Scientist: The surface our nanobody covers is mostly helical, with valines and a methionine set among lysines and arginines. It belongs to an OsmC family peroxiredoxin from Planococcaceae.

The target sequence is: MKFTMKEEGYDVTTAFGTIPVNGNEETGFKPGELLVASIVVCSASVLRKVLEKMRMPADEVLVDVRSVERDEENGNRFSSIHFHLTIIGDAVKEERLEKAVEVATKNCAMIQTVKDVIDIQKTYEWQPSKKD

The starting nanobody is: QVQLQESGGGLVQAGGSLRLSCAASGSTVGFFYTGWYRQAPGKQRELLASIFNDIVNEYADSVKDRFTISRDNAKNTVYLQINSLKPEDTAVYYCNSGSLDYSFRADSYWGQGTQVTVSS

This is the structural model for those sequences.
Amino acid sequence: MKFTMKEEGYDVTTAFGTIPVNGNEETGFKPGELLVASIVVCSASVLRKVLEKMRMPADEVLVDVRSVERDEENGNRFSSIHFHLTIIGDAVKEERLEKAVEVATKNCAMIQTVKDVIDIQKTYEWQPSKKD
Amino acid sequence: QVQLQESGGGLVQAGGSLRLSCAASGSTVGFFYTGWYRQAPGKQRELLASIFNDIVNEYADSVKDRFTISRDNAKNTVYLQINSLKPEDTAVYYCNSGSLDYSFRADSYWGQGTQVTVSS
Repeated sequence: MKFTMKEEGYDVTTAFGTIPVNGNEETGFKPGELLVASIVVCSASVLRKVLEKMRMPADEVLVDVRSVERDEENGNRFSSIHFHLTIIGDAVKEERLEKAVEVATKNCAMIQTVKDVIDIQKTYEWQPSKKD
Repeated sequence: QVQLQESGGGLVQAGGSLRLSCAASGSTVGFFYTGWYRQAPGKQRELLASIFNDIVNEYADSVKDRFTISRDNAKNTVYLQINSLKPEDTAVYYCNSGSLDYSFRADSYWGQGTQVTVSS
């Protein structure tokens, strides 16, 4: 990775591309939002693969971040993150979702990395395939 | 590069037991998903049992009371304990496994198989 100092924050260059990272949401991605995104995308993406291996692929997995809490007495670190998963598809067996989510959590590297500091709360619901 | 090797097959009398092993070589990365399969001559390959890391996923109805899948994380090996064997269990037994990565490219690998022969 390469970091280029800017007037506000840094440009971060990876193999894929360059993104601006700073505390000004009008000019860059906030470090805290990138942390939340990395946890959520990892968790949802692992769940999609788990569902495929359980032979119940979802049509769609929607993610909604419901709350993000901080611990002001400890450097304003994250204390809890709650996100909700809406799992859509007729191939998904609702009675097997608890196992699928458990497997996905245990195999999500980002969740396992932060679990001793951040309380990760996941909720989910199932919906049938959308009719077109 | 991960290479899978099945072992533990052989000739056994009906009612006997075997413990099949699926071991990875050339990598210390743990298995995300492992499935045990079998294929008898003239039949399609069938899924017998599967496991995510150390969480059992499913068993085929034909074997659920006789077969047990498990994992030894210290040895990075997945086992299939096959009990109360019948002549119809005679087949080549295969493991299929792969790692998970963030690119969602799940390379899966097959072993070469181990023969199980059950005599009456």

Numbering runs sequentially along each chain, without an antibody scheme. How should I read the comparisons?

Colleague: Every structure, and every gain, loss or lack of change, is a computational estimate rather than a measurement. Each design is compared with the parent sequence, meaning the best so far.

Scientist: Take arginine in place of Tyr33, tryptophan in place of Asn57 and valine in place of Tyr102. On the target, the CDR1 tyrosine touches Lys53, the CDR2 asparagine hydrogen-bonds to Arg96 and Lys99, and the CDR3 tyrosine covers Ala109 and Met110.

Colleague: That design is computed to be strongly unfavorable. No reliable binding arrangement emerges, and the three effects cannot be separated.

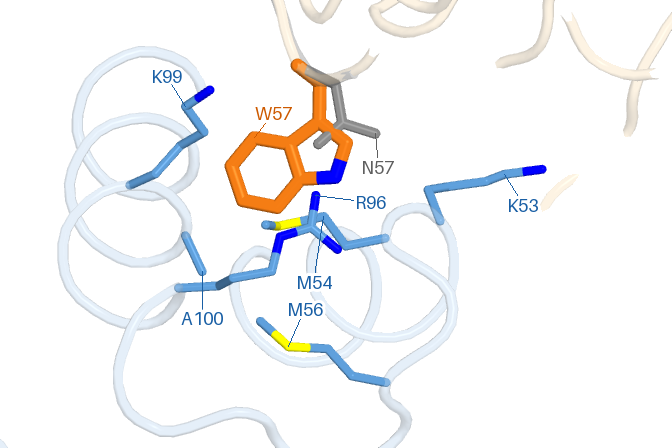
Tryptophan in place of Asn57 is overlaid on the parent pose near target Arg96 and Lys99, with the old side chain gray, the new one orange and target residues blue. Only one of the repeated predictions is pictured each time, with dashes for its possible hydrogen bonds; the discussion ignores those that don't recur across predictions.

Scientist: What about glutamate in place of Leu100? This CDR3 leucine rests against the target's Val46 and Lys49.

Colleague: The mutation is computed to be unfavorable, and the nanobody's placement becomes uncertain. The site probably offers the lysine's hydrocarbon stem and the valine, poor company for a carboxylate.

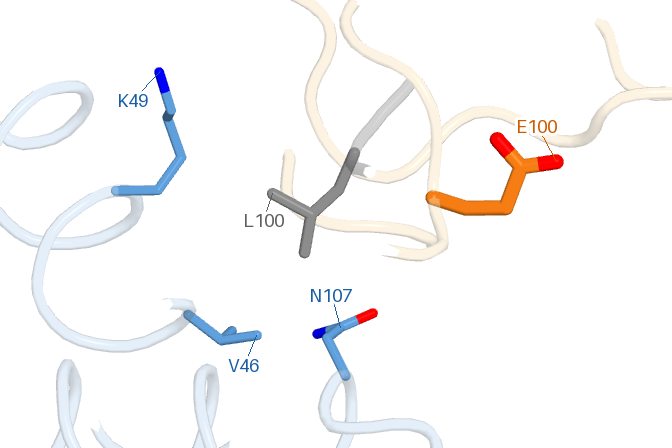
Glutamate in place of Leu100 appears with target Val46 and Lys49.

Scientist: Suppose we have tyrosine in place of Leu100, plus histidine in place of Phe52, whose CDR2 ring meets target Val50, Lys53, Met54 and Val103.

Colleague: Together they are computed to be highly unfavorable, with no dependable pose. Histidine may be too polar for that greasy patch, though the tyrosine could also contribute.

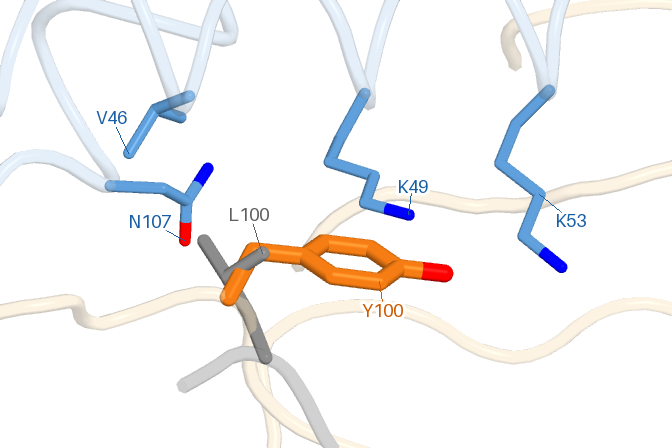
Tyrosine in place of Leu100 is shown near target Val46 and Lys49.

Scientist: Consider asparagine in place of Phe32, lysine in place of Glu58 and tryptophan in place of Leu100. The CDR1 phenylalanine touches target Val50 and Asn107, and the CDR2 glutamate forms a salt bridge with target Arg55.

Colleague: The computed effect is very unfavorable. Contacts cannot be assigned, but lost ring packing, charge repulsion and crowding are all plausible.

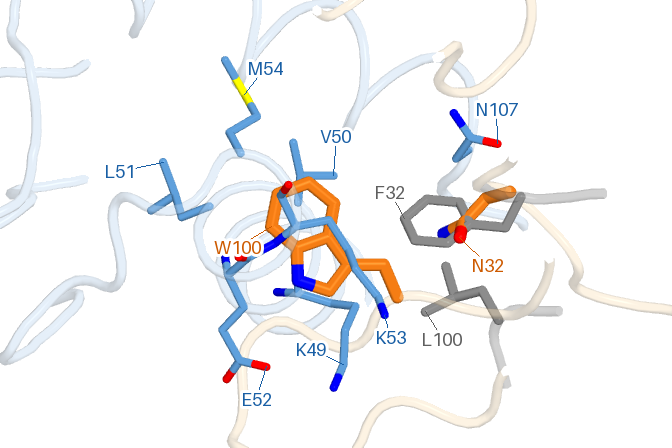
Tryptophan in place of Leu100 and asparagine in place of Phe32 are overlaid on the parent pose near target Lys49, Val50 and Asn107.

Scientist: How about leucine in place of Tyr33, aspartate in place of Glu58 and leucine in place of Tyr102? The originals reach target Lys53, Arg55, Ala109 and Met110.

Colleague: This set is computed to be strongly unfavorable and leaves the complex unresolved. Aspartate keeps the charge with less reach, but losing either aromatic ring might matter more.

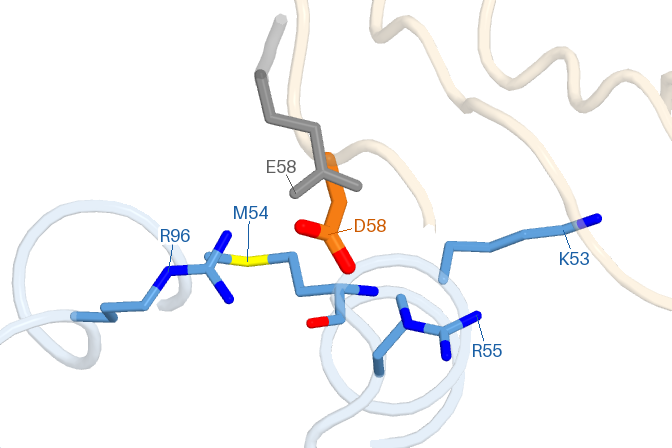
Aspartate in place of Glu58 is drawn with target Arg55 and Arg96.

Scientist: At those same contacts, what of valine in place of Tyr33, arginine in place of Glu58 and phenylalanine in place of Tyr102?

Colleague: They too are computed to be very unfavorable, without a trustworthy pose. Phenylalanine removes only a hydroxyl, so I suspect the small valine or the charge reversal beside the target's arginines.

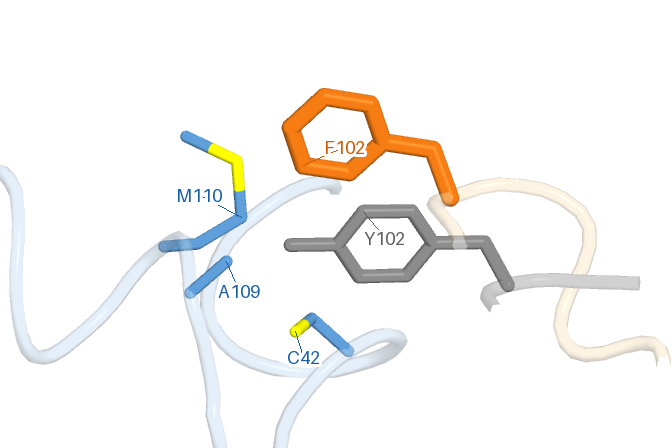
Phenylalanine in place of Tyr102 appears beside target Ala109 and Met110.

Scientist: Another design has isoleucine in place of Phe52, asparagine in place of Leu100 and tyrosine in place of Phe104. The first two positions cover target valines, while Phe104, in CDR3, touches target Ser45.

Colleague: It is computed to be sharply unfavorable, with no clear docking arrangement. Reshaping one nonpolar contact while making others more polar may spoil the fit.

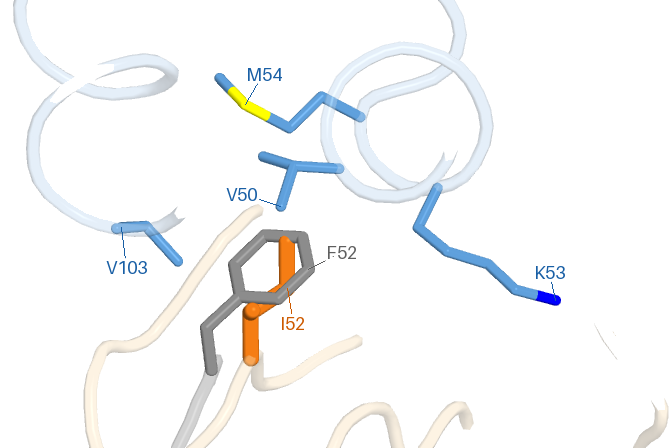
Isoleucine in place of Phe52 is shown with target Val50, Met54 and Val103.

Scientist: And larger rings at those sites, with tryptophan in place of Phe52 and tyrosine in place of both Leu100 and Phe104?

Colleague: Again the computed result is strongly unfavorable and the pose uncertain. Perhaps the interface cannot accommodate so much added bulk.

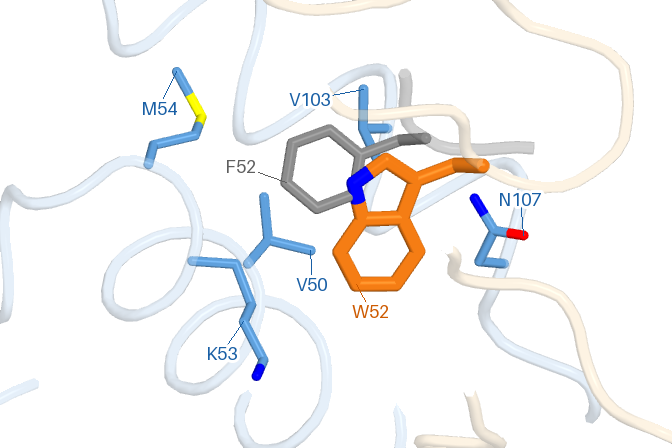
Tryptophan in place of Phe52 appears among target Val50, Lys53, Met54 and Val103.

Scientist: What does valine in place of Ala106 do? That CDR3 alanine touches target Lys49.

Colleague: It is computed to be favorable, and this design becomes the parent sequence. Valine reaches both Lys49 and Lys53 of the target, probably covering more of their hydrocarbon stems. The binder's Tyr33 gains a hydrogen bond to target Lys53, its Glu58 switches from target Arg55 to Arg96, and its Phe52 leaves target Val50.

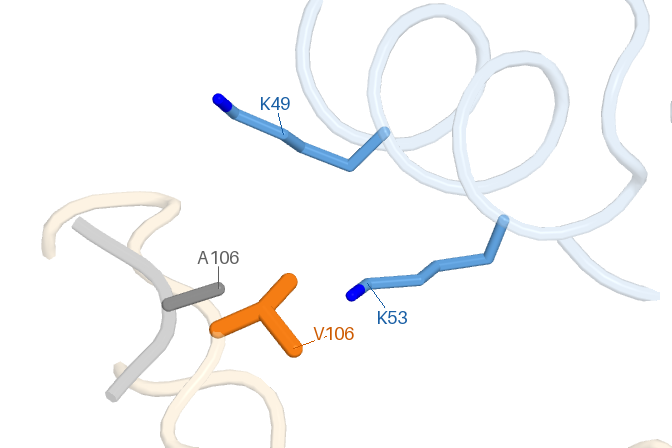
Valine in place of Ala106 is drawn with target Lys49 and Lys53.

Scientist: From there, take arginine in place of Tyr33 and histidine in place of Phe104. The tyrosine makes that hydrogen bond, and the phenylalanine now lies against target Cys42, Ser45 and Val46.

Colleague: The pair is computed to be highly unfavorable, yielding no reliable complex. Arginine may repel the target lysine, and histidine offers a less hydrophobic ring.

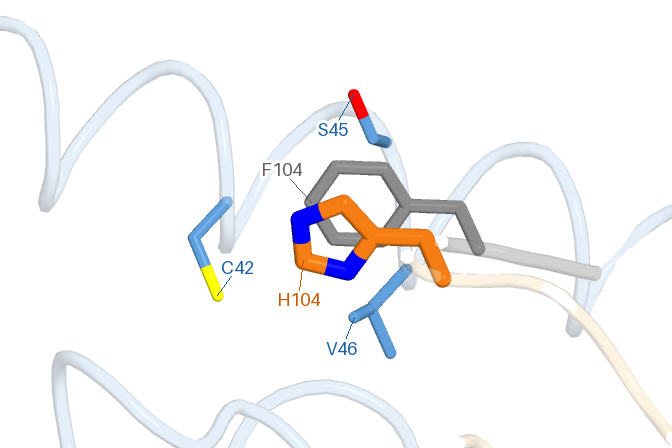
Histidine in place of Phe104 appears with target Cys42, Ser45 and Val46.

Scientist: What about isoleucine in place of Phe104, with leucine in place of Ile55? That CDR2 residue contacts target Lys99, Glu102, Val103 and Lys106.

Colleague: These mutations are computed to be unfavorable. The new leucine only grazes target Glu102 and Val103, while the new isoleucine keeps target Cys42 and Ser45 but loses Val46. Both remain hydrophobic, so shape seems to matter.

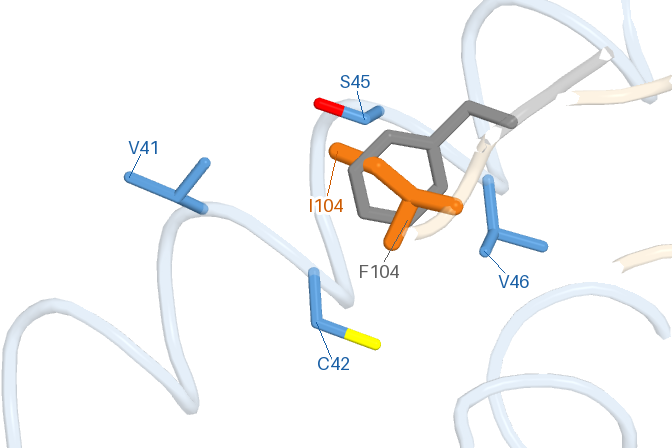
Isoleucine in place of Phe104 is shown near target Cys42, Ser45 and Val46.

Scientist: Consider serine in place of Ile55, along with valine in place of Phe52, which currently touches target Lys53, Met54 and Val103.

Colleague: The computed outcome is unfavorable. Of those target contacts, valine retains only Val103, and serine trades isoleucine's packing for a hydrogen bond to target Lys99. That bond apparently cannot repay the lost nonpolar coverage.

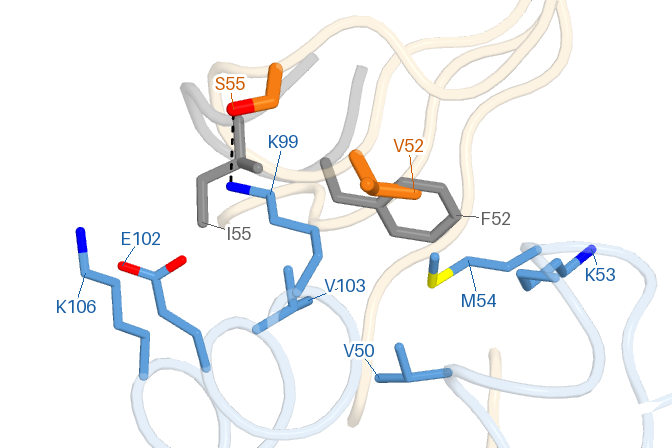
Valine in place of Phe52 and serine in place of Ile55 appear with target Met54, Lys99 and Val103.

Scientist: How about glycine in place of Tyr33, glutamate in place of Ile55 and leucine in place of Phe104? Their target partners include Lys53, Val103 and Cys42, respectively.

Colleague: This combination is computed to be very unfavorable, with no settled pose. Packing may suffer in all three loops at once.

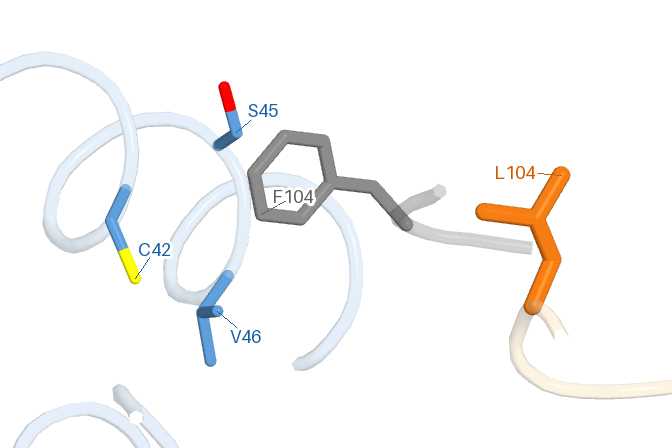
Leucine in place of Phe104 is overlaid on the parent pose near target Cys42, Ser45 and Val46.

Scientist: In CDR3, suppose we have alanine in place of both Gly98 and Tyr102. The glycine has no consistent contact, and the tyrosine touches target Ala109.

Colleague: The design is computed to be favorable, so both mutations join the parent sequence. The binder's Ala98 just brushes target Lys53, and its Ala102 has no stable partner. Its Glu58 returns to target Arg55, and its Tyr33 loses the hydrogen bond. These contacts do not explain the gain, though replacing glycine might steady the loop.

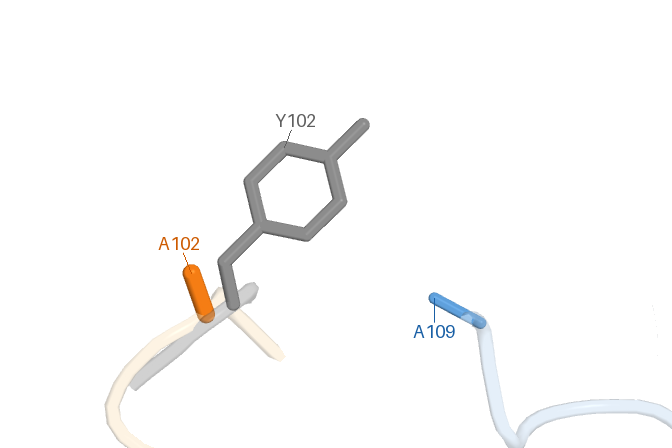
Alanine in place of Tyr102 is drawn with target Ala109.

Scientist: And serine in place of Thr28, a CDR1 residue without a lasting target contact?

Colleague: That is computed to be neutral, and the parent sequence stays. Serine also makes no steady contact, so the missing methyl probably matters little.

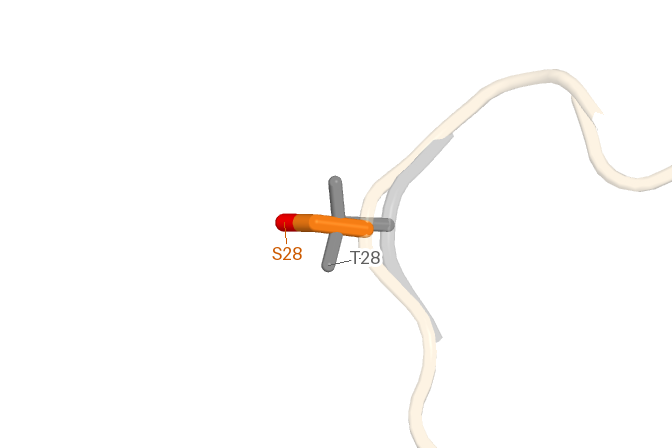
Serine in place of Thr28 is shown with no target residue close enough to draw.

Scientist: What about aspartate in place of Ser108, in CDR3, which likewise has no regular partner?

Colleague: The computed effect is about neutral, so it is not carried forward. Aspartate does form a salt bridge with target Lys53, but the cost of shedding water may offset the attraction.

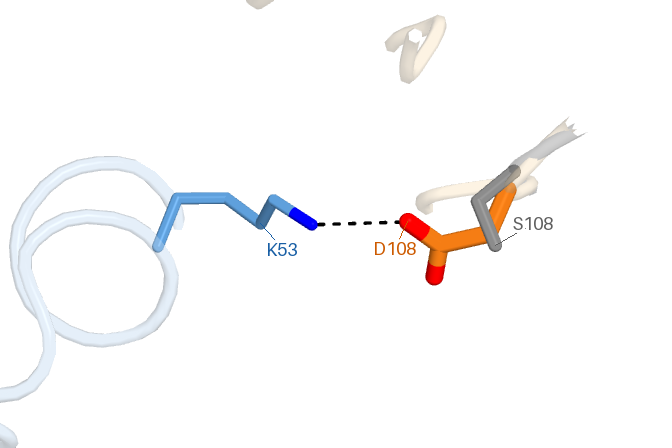
Aspartate in place of Ser108 appears beside target Lys53.

Scientist: What happens with arginine in place of Tyr33 alone? The ring still rests on target Lys53.

Colleague: By itself, it is computed to be strongly unfavorable. Arginine still touches that lysine, but the binder's Phe32 loses target Asn107, and its Asn57 loses a backbone hydrogen bond to target Lys99. Trading a ring for a positive charge beside lysine probably unsettles the interface, which may also help explain the earlier designs carrying this mutation.

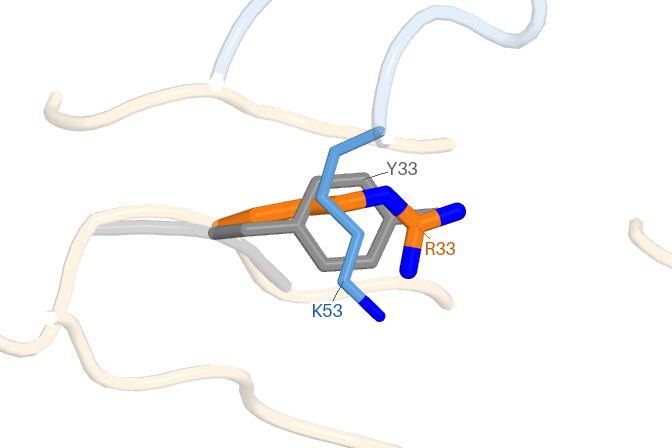
Arginine in place of Tyr33 is shown with target Lys53.

Scientist: Take threonine in place of Asn57, leucine in place of Glu58 and isoleucine in place of Leu100. On the target, the asparagine hydrogen-bonds to Arg96 and Lys99, the glutamate pairs with Arg55, and the original leucine covers Val46 and Lys49.

Colleague: Together they are computed to be favorable, and all are kept. Threonine has no steady contact, but the new leucine lies against target Met54 and Arg96, and isoleucine preserves the contacts with target Val46 and Lys49. The binder's Phe32 also gains target Val50 and Lys53. Added packing plausibly outweighs the lost polar bonds, although no single mutation can take the credit.

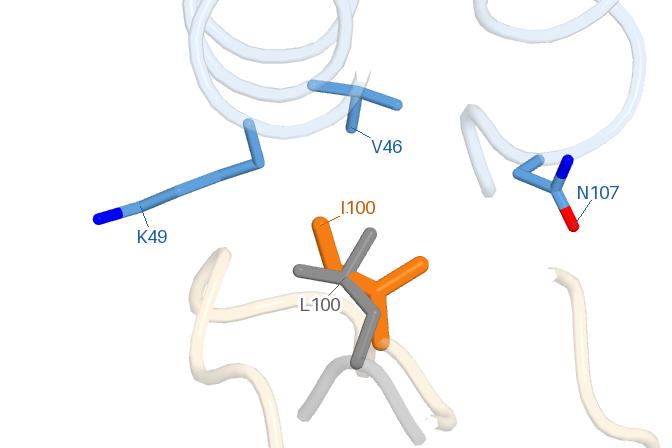
Isoleucine in place of Leu100 appears with target Val46 and Lys49.

Scientist: Which design is best overall?

Colleague: That one, which is computed to be far more favorable than the start and has a confidently predicted interface. It carries Thr57, Leu58, Ala98, Ile100, Ala102 and Val106.

Its sequence is: QVQLQESGGGLVQAGGSLRLSCAASGSTVGFFYTGWYRQAPGKQRELLASIFNDIVTLYADSVKDRFTISRDNAKNTVYLQINSLKPEDTAVYYCNSASIDASFRVDSYWGQGTQVTVSS

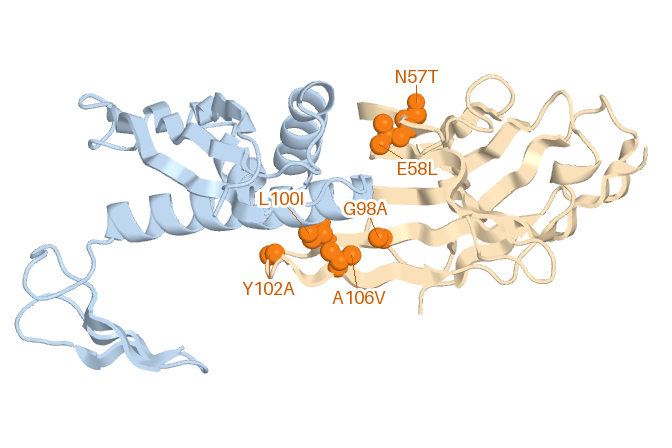
The whole final complex shows the target in pale blue and the binder in pale orange, with side chains that differ from the start as orange spheres.

Scientist: So what does this target want from a binder?

Colleague: The predictions favor well-fitted nonpolar side chains, even against the target's lysines and arginines. On the binder, that means aromatic rings at Phe32, Tyr33, Phe52 and Phe104, and branched aliphatic groups at Ile55, Leu58, Ile100 and Val106. Only the valine's benefit is isolated, and most other preferences are inferred from combined mutations. The binder's starting Tyr102 and the polar bonds of its Asn57 and Glu58 appear dispensable in suitable combinations.

The predictions argue against arginine at binder position 33 and glutamate at 100 and, less directly, against reshaping 52, 55 or 104. An added salt bridge need not improve predicted binding, so they favor close packing over simply matching the target's positive charge.